Side-chain substitutions in a minibinder against an alpha/beta hydrolase fold-3 protein

The target was an alpha/beta hydrolase fold-3 domain-containing protein from Poales.

Target sequence: MEKDPDTIVEFDLFPFIRIYKSGRLERLLGTSVVPACTDPVTGVISKDVPINQTTGVSARLYLPPHIPSHAKLPILVYFHGGGFVIETAASPTYHNYLNSLVSNARILVVSVEYRRAPEHPLPAAYDDCWEVLAWTASGSCPDEWVSIYADLGRVYLGGDSAGGNVTHHMAVKAASQGIKIKGLILCHPWFGGSGSIGSEPEDPVKKENSLKFWRFVYPATTGLDDPFMNPMALEERMDSVYKCEKVLVAVAQKDGLRDRGKLYYDKLNEAVLSGKWDGRVEFYEAEGEDHVFYLHNSSCDKAGEMMQMVVSFID

Starting minibinder sequence: MTREERQKDLLLRMIDVVRADPSEPDEDRIADIADRLRDLRTDDEVDQKEDLWSFLGYGNIIPIDRRRR

The two are predicted to dock like this:
């Protein structure tokens, strides 16, 4: 006599995601949403735009108030974090951050609502993010905010955590498709690898857990040295990143992902110093802070420093 | 309420409290909720669950476990 499969937990990342033997999936944290609105604090206006009716892919667009009648703005295509399993473009976390960023930087933002694992394993999120980037940068985008206000000579890509990972891969694909990207903003990017580097622990259990989570979101992966997880595994693809004018990499000192973000920066800086790339790369490390601290603790000094660096980076 | 239901309720309350005023957090209320969450935690919860919280962007919401070490 077997128990009801709808009560037996088969995969458990409580309190974020849980899968029962019946196939029922439960998310608790990372599920809150807020409507697109005019933000009363910043005056930033947002709207939700459907992009693909078959997949349901959409974006939340953000526009600063009081745009001069002849102005064109830099445009940022933003990829949110959450390990490909939680959060959305409508999450209060990202909605609040992007209202602040748009207010401070005076830019147009396209925040991608991509499909998540495990219902839609990778590469679904990469495909969705590409579709929104191509839609944004097409030169014939049907959205009026993009067609009226976007300076398509100043397209930026950016994201945090899993979205920082996406940012790299979208830059690689943009280069192959002839879409010019002015700059990349990688915030605490999710990269990995099979060998430990820097201060990463030599702990087989932590390494095994990292691989289990990566396989959970990307079942077809070759593992932690898959180029989608470890961009250093295909160094020749960095030539695609060198087509960007500039890159900003931000890390937090106590973040378990810190050293992989630093490695990404070091590779780009090596290319600048050797003359292989005539662009520039900037680095910010928030001493004493943890993964994506600035998304929740937006008023602290380190969050303000990071915001000013991002604003200065987007010219 | 079951232990898990109480955990869910406290976690949602914690998120609400942290988001209510990020510039001036209600530290007494945050500490109280963190203590109540700690009291509900079982001995089989391990450091890798805390790493998961950090990785998914929620480490800063329950910082008490890290600060008490």

All structures and binding effects described here were predicted by computation, and none was measured in the laboratory.

Owing to p.Leu12Val/p.Phe55Trp/p.Tyr58Ile, the complex was predicted to weaken greatly relative to its parent, the starting design. Binder Leu12, in helix 1, had touched target Leu28, and binder Phe55, in helix 3, had nestled among target Gly83, Trp190, Phe213 and Leu257. Tyr58, in the binder's following loop, had made both nonpolar and polar contacts. The variant could not be placed reliably, so no single mutation could be blamed.

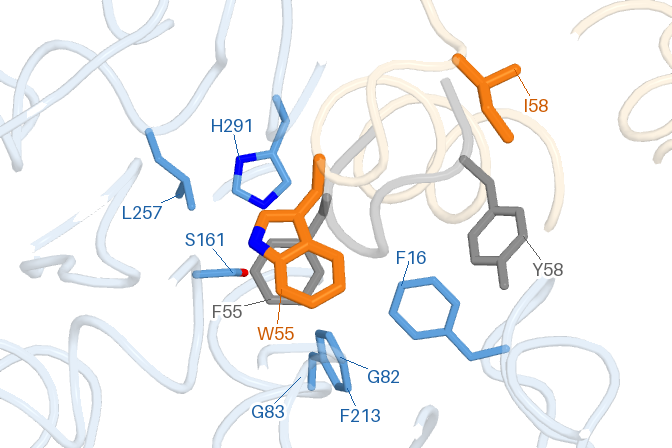
The p.Phe55Trp/p.Tyr58Ile sites near target Phe16, Phe213 and Leu257, with old side chains in gray, new ones in orange and target residues in blue. The close-ups each come from a single predicted structure, whose polar contacts are dashed; the text follows the consensus of the predictions, so the two can differ.

The model suggested that p.Tyr58Trp left affinity far lower than before. Binder Tyr58 had lain against target Phe16, Leu29 and Ile86 and hydrogen-bonded to target Glu87 and the Gly30 backbone. Tryptophan is larger and lacks the hydroxyl, which may have spoiled this fit, although no dependable structure emerged.

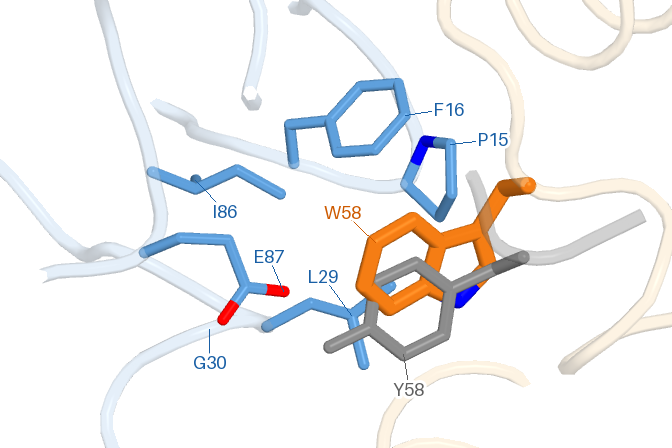
The p.Tyr58Trp site beside target Phe16, Leu29, Ile86 and Glu87.

With p.Lys49Phe introduced, predicted affinity rose sharply, and the variant became the parent. Lys49, in binder helix 3, had lacked a stable partner, whereas phenylalanine rested on target Phe14 and Pro15. Covering this nonpolar patch with a ring probably explained the gain. The binder also shifted, bringing its Glu4 against target Val9 and drawing its Leu12 away from target Leu28.

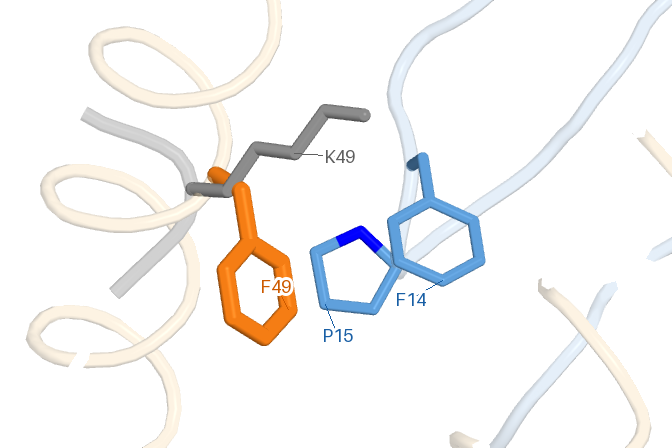
The p.Lys49Phe site beside target Phe14 and Pro15.

Owing to p.Phe55Tyr/p.Tyr58Gln/p.Gly59Ile, the modelled complex weakened severely and had no reliable arrangement. A hydroxyl was added in the largely nonpolar surroundings of binder Phe55, and the ring of binder Tyr58, which now lay on target His296 and hydrogen-bonded to it, was removed. A branched residue also replaced flexible binder Gly59 near target Asp290. Any of these could have contributed.

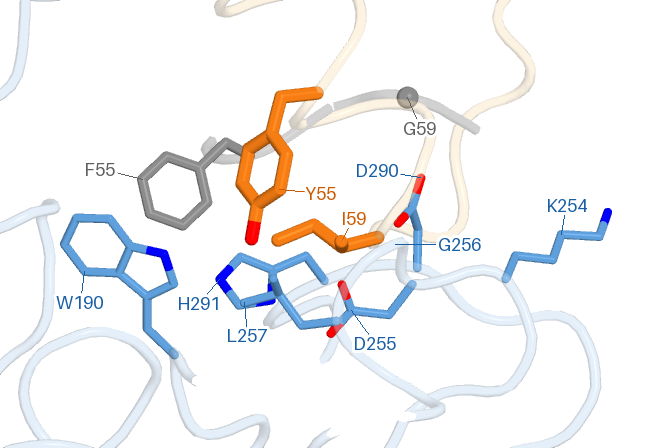
The p.Phe55Tyr/p.Gly59Ile sites, superposed on the parent's pose, near target Trp190, Leu257 and Asp290.

Modelling indicated that p.Asp47Asn/p.Leu52Lys/p.Asn60Asp left affinity much lower. Binder Asp47 had only grazed the target, but binder Leu52 had sat among target Leu13, Pro15, Phe16 and Phe213, and binder Asn60 had hydrogen-bonded to target Gly288 and Asp290. Burying a lysine and placing one carboxylate beside another were both plausible penalties, but no trustworthy pose was available to distinguish them.

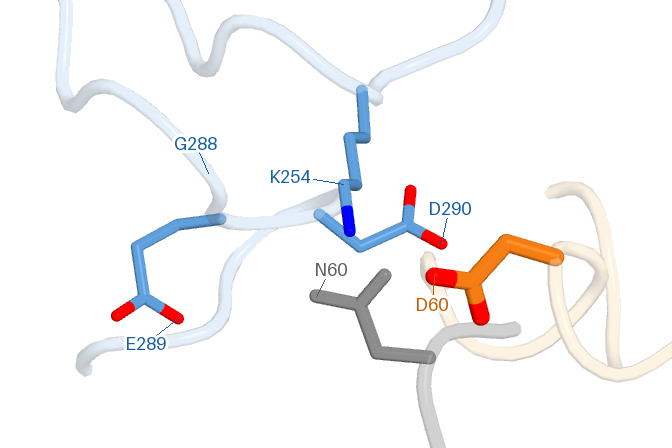
The p.Asn60Asp site, superposed on the parent's pose, near target Gly288, Glu289 and Asp290.

With p.Asn60Gln introduced, computed affinity fell. The longer amide in the binder loop lay against target Asp290 and Phe293, but the hydrogen bonds to target Asp290 and the Gly288 backbone disappeared as the binder moved. Asparagine's shorter reach seemed to suit this parent better.

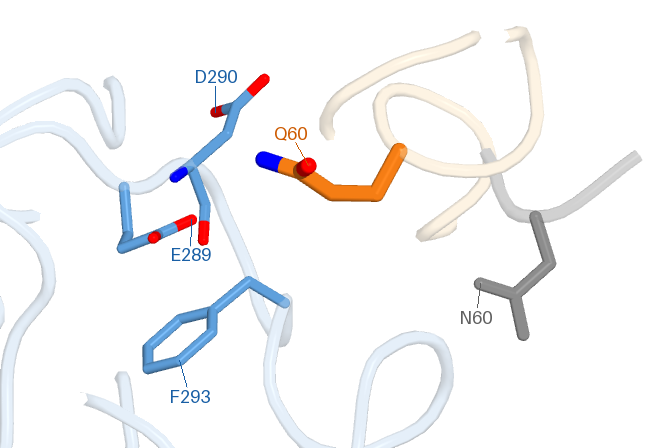
The p.Asn60Gln site near target Glu289, Asp290 and Phe293, with the parent superposed on the new pose.

After p.Trp53Ile, the complex was predicted to remain about as stable as before, and the parent was retained. Trp53, in binder helix 3, had only brushed target Pro15, while isoleucine met target Phe16 in a shifted pose. The large ring thus appeared dispensable.

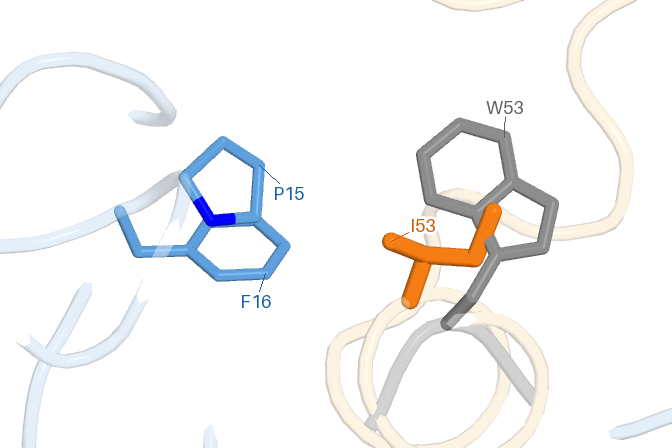
The p.Trp53Ile site beside target Pro15 and Phe16.

The model suggested that p.Leu56Ala left affinity higher than before, and the mutation was carried forward. Leu56, at the end of binder helix 3, had contacted target Pro15, Phe16 and Leu29. Alanine kept the Phe16 contact and a backbone hydrogen bond to target His296. The smaller side chain may have let the binder resettle, since binder Pro25 now reached target Leu29 and binder Arg29 reached target Leu28.

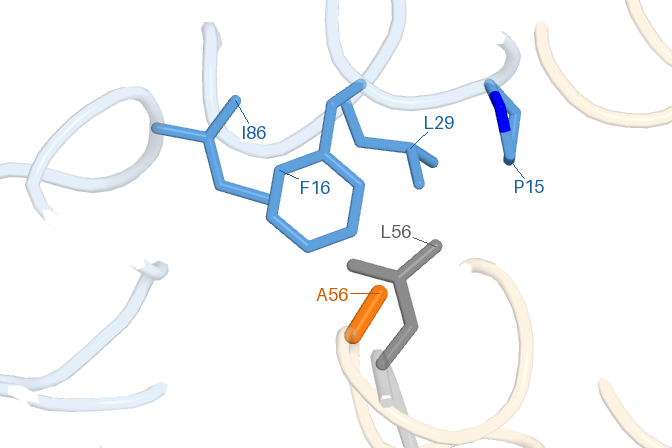
The p.Leu56Ala site among target Pro15, Phe16, Leu29 and Ile86.

With p.Asn60Gln introduced into this new parent, predicted affinity fell again. Binder Asn60 had hydrogen-bonded to the backbone of target Gly288, whereas glutamine merely skimmed target Asp290 and Phe293. Binder Gln48 also lost its hydrogen bond to target Lys212, and both losses probably mattered.

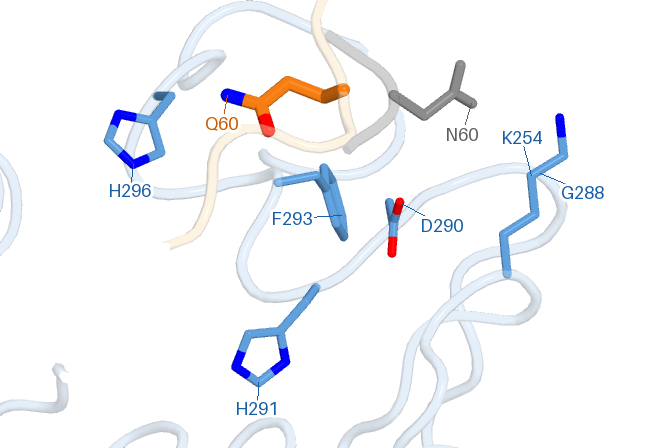
The p.Asn60Gln site near target Gly288, Asp290 and Phe293.

Owing to p.Gln48Asp/p.Leu52Met/p.Gly59Tyr, the computed complex weakened greatly. Aspartate may have been too short to preserve the hydrogen bonds from binder Gln48 to target Lys212 and the Asp12 backbone. Methionine altered the shape that binder Leu52 had presented to target Leu13, Phe14, Phe16 and Phe213, and tyrosine added bulk near target Asp290. With the binding geometry unresolved, the cause remained uncertain.

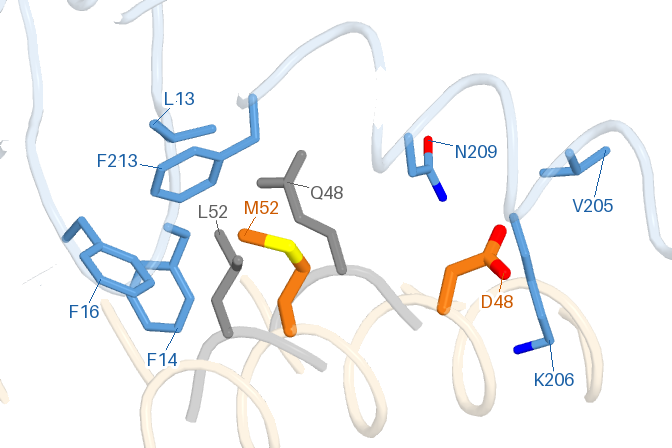
The p.Gln48Asp/p.Leu52Met sites near target Leu13, Phe16, Asn209 and Phe213.

According to the model, p.Phe49Met left affinity below that of the parent. Binder Phe49 had covered both target Phe14 and Pro15, but methionine reached only Phe14, and the pose changed. A flexible nonpolar chain was apparently a poorer match for this patch than a flat ring.

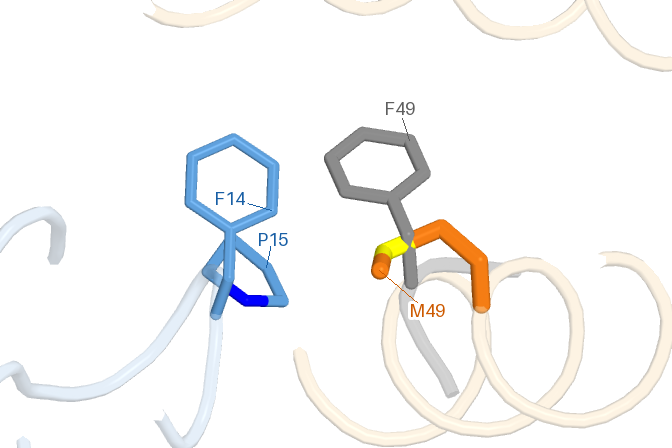
The p.Phe49Met site beside target Phe14 and Pro15.

With p.Pro25Ala/p.Asp47Glu/p.Phe49Trp introduced, expected affinity dropped steeply. Binder loop position 25 lost its contact with target Leu29, and binder Trp49 touched target Phe14 but missed Pro15. Binder Glu47, replacing an unengaged aspartate, formed a salt bridge with target Lys206 but approached the like charge of target Asp203. These effects could not be separated.

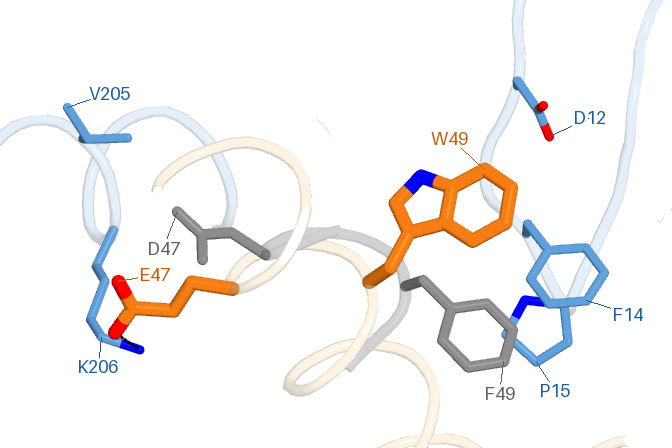
The p.Asp47Glu/p.Phe49Trp sites near target Phe14, Pro15 and Lys206.

Owing to p.Arg41Met/p.Phe55Leu/p.Asn60Gln, the complex was predicted to strengthen, and this variant became the parent. In a binder loop, Arg41 had made no lasting contact, whereas methionine leaned on target Phe14. Binder Leu55 kept only target Leu257 and His291 from phenylalanine's broader set of partners, and binder Gln60 again gave up the bond to target Gly288. Since p.Asn60Gln alone had been unfavorable, the gain probably arose from one or both of the other mutations and the accompanying shift in pose.

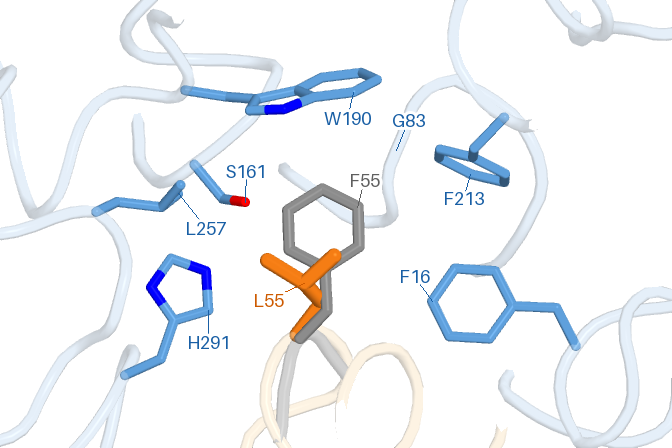
The p.Phe55Leu site among target Trp190, Phe213, Leu257 and His291.

The model suggested that p.Glu4His/p.Trp53Ile/p.Ile61Gln left affinity higher still, and these mutations were kept. His4, in binder helix 1, preserved glutamate's contacts with target Val9 and Arg18. Binder Ile53 settled onto target Pro15, which tryptophan had only grazed, and binder Gln61 lightly touched target His296, where isoleucine had lacked a steady partner. Closer packing may have helped, but p.Trp53Ile alone had been neutral in an earlier parent, and the contacts did not clearly explain the gain.

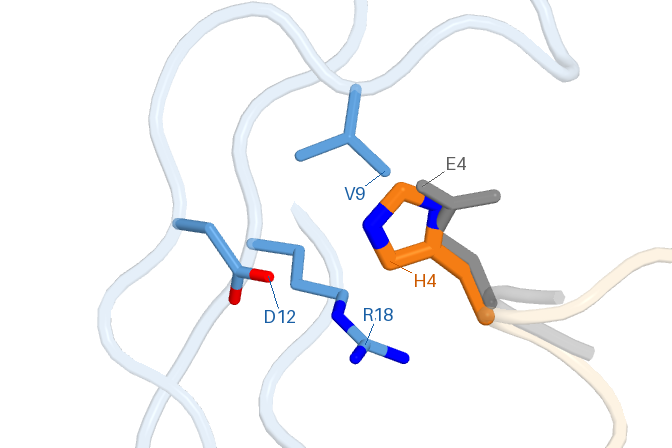
The p.Glu4His site beside target Val9, Asp12 and Arg18.

This variant was the best overall and was predicted to bind far better than the starting design, through a confidently modelled interface. It carried p.Glu4His/p.Arg41Met/p.Lys49Phe/p.Trp53Ile/p.Phe55Leu/p.Leu56Ala/p.Asn60Gln/p.Ile61Gln.

Final sequence: MTRHERQKDLLLRMIDVVRADPSEPDEDRIADIADRLRDLMTDDEVDQFEDLISLAGYGQQIPIDRRRR

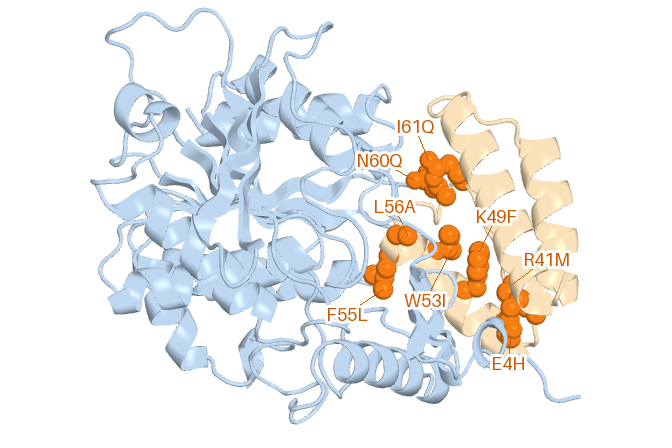
The whole final complex, with the target in pale blue, the binder in pale orange and side chains that differ from the start as orange spheres.

Overall, the predictions favored nonpolar coverage of target Leu13, Phe14, Pro15 and Phe16. Phenylalanine at binder position 49 had the clearest support, and it was joined by binder Leu11, Leu37, Met41, Leu52 and Ile53. Greater bulk was not always useful, as alanine outperformed leucine at binder position 56 and leucine sufficed at 55.

Polar contacts bordered this core in the final model. Binder Lys8 and Asp51 formed salt bridges with target Glu26 and Lys206, respectively, while binder Gln48 and Ser54 hydrogen-bonded to target Lys212 and Asp290. Binder position 60 suited an amide able to reach the target Gly288 backbone, which asparagine did in earlier parents and glutamine did only in the final design. The predictions disfavored methionine at binder position 49 and tryptophan in place of binder Tyr58. More tentatively, because the mutations came in groups, they argued against charges at binder positions 52 and 60, larger rings at 49 and 55, and bulky replacements for binder Gly59.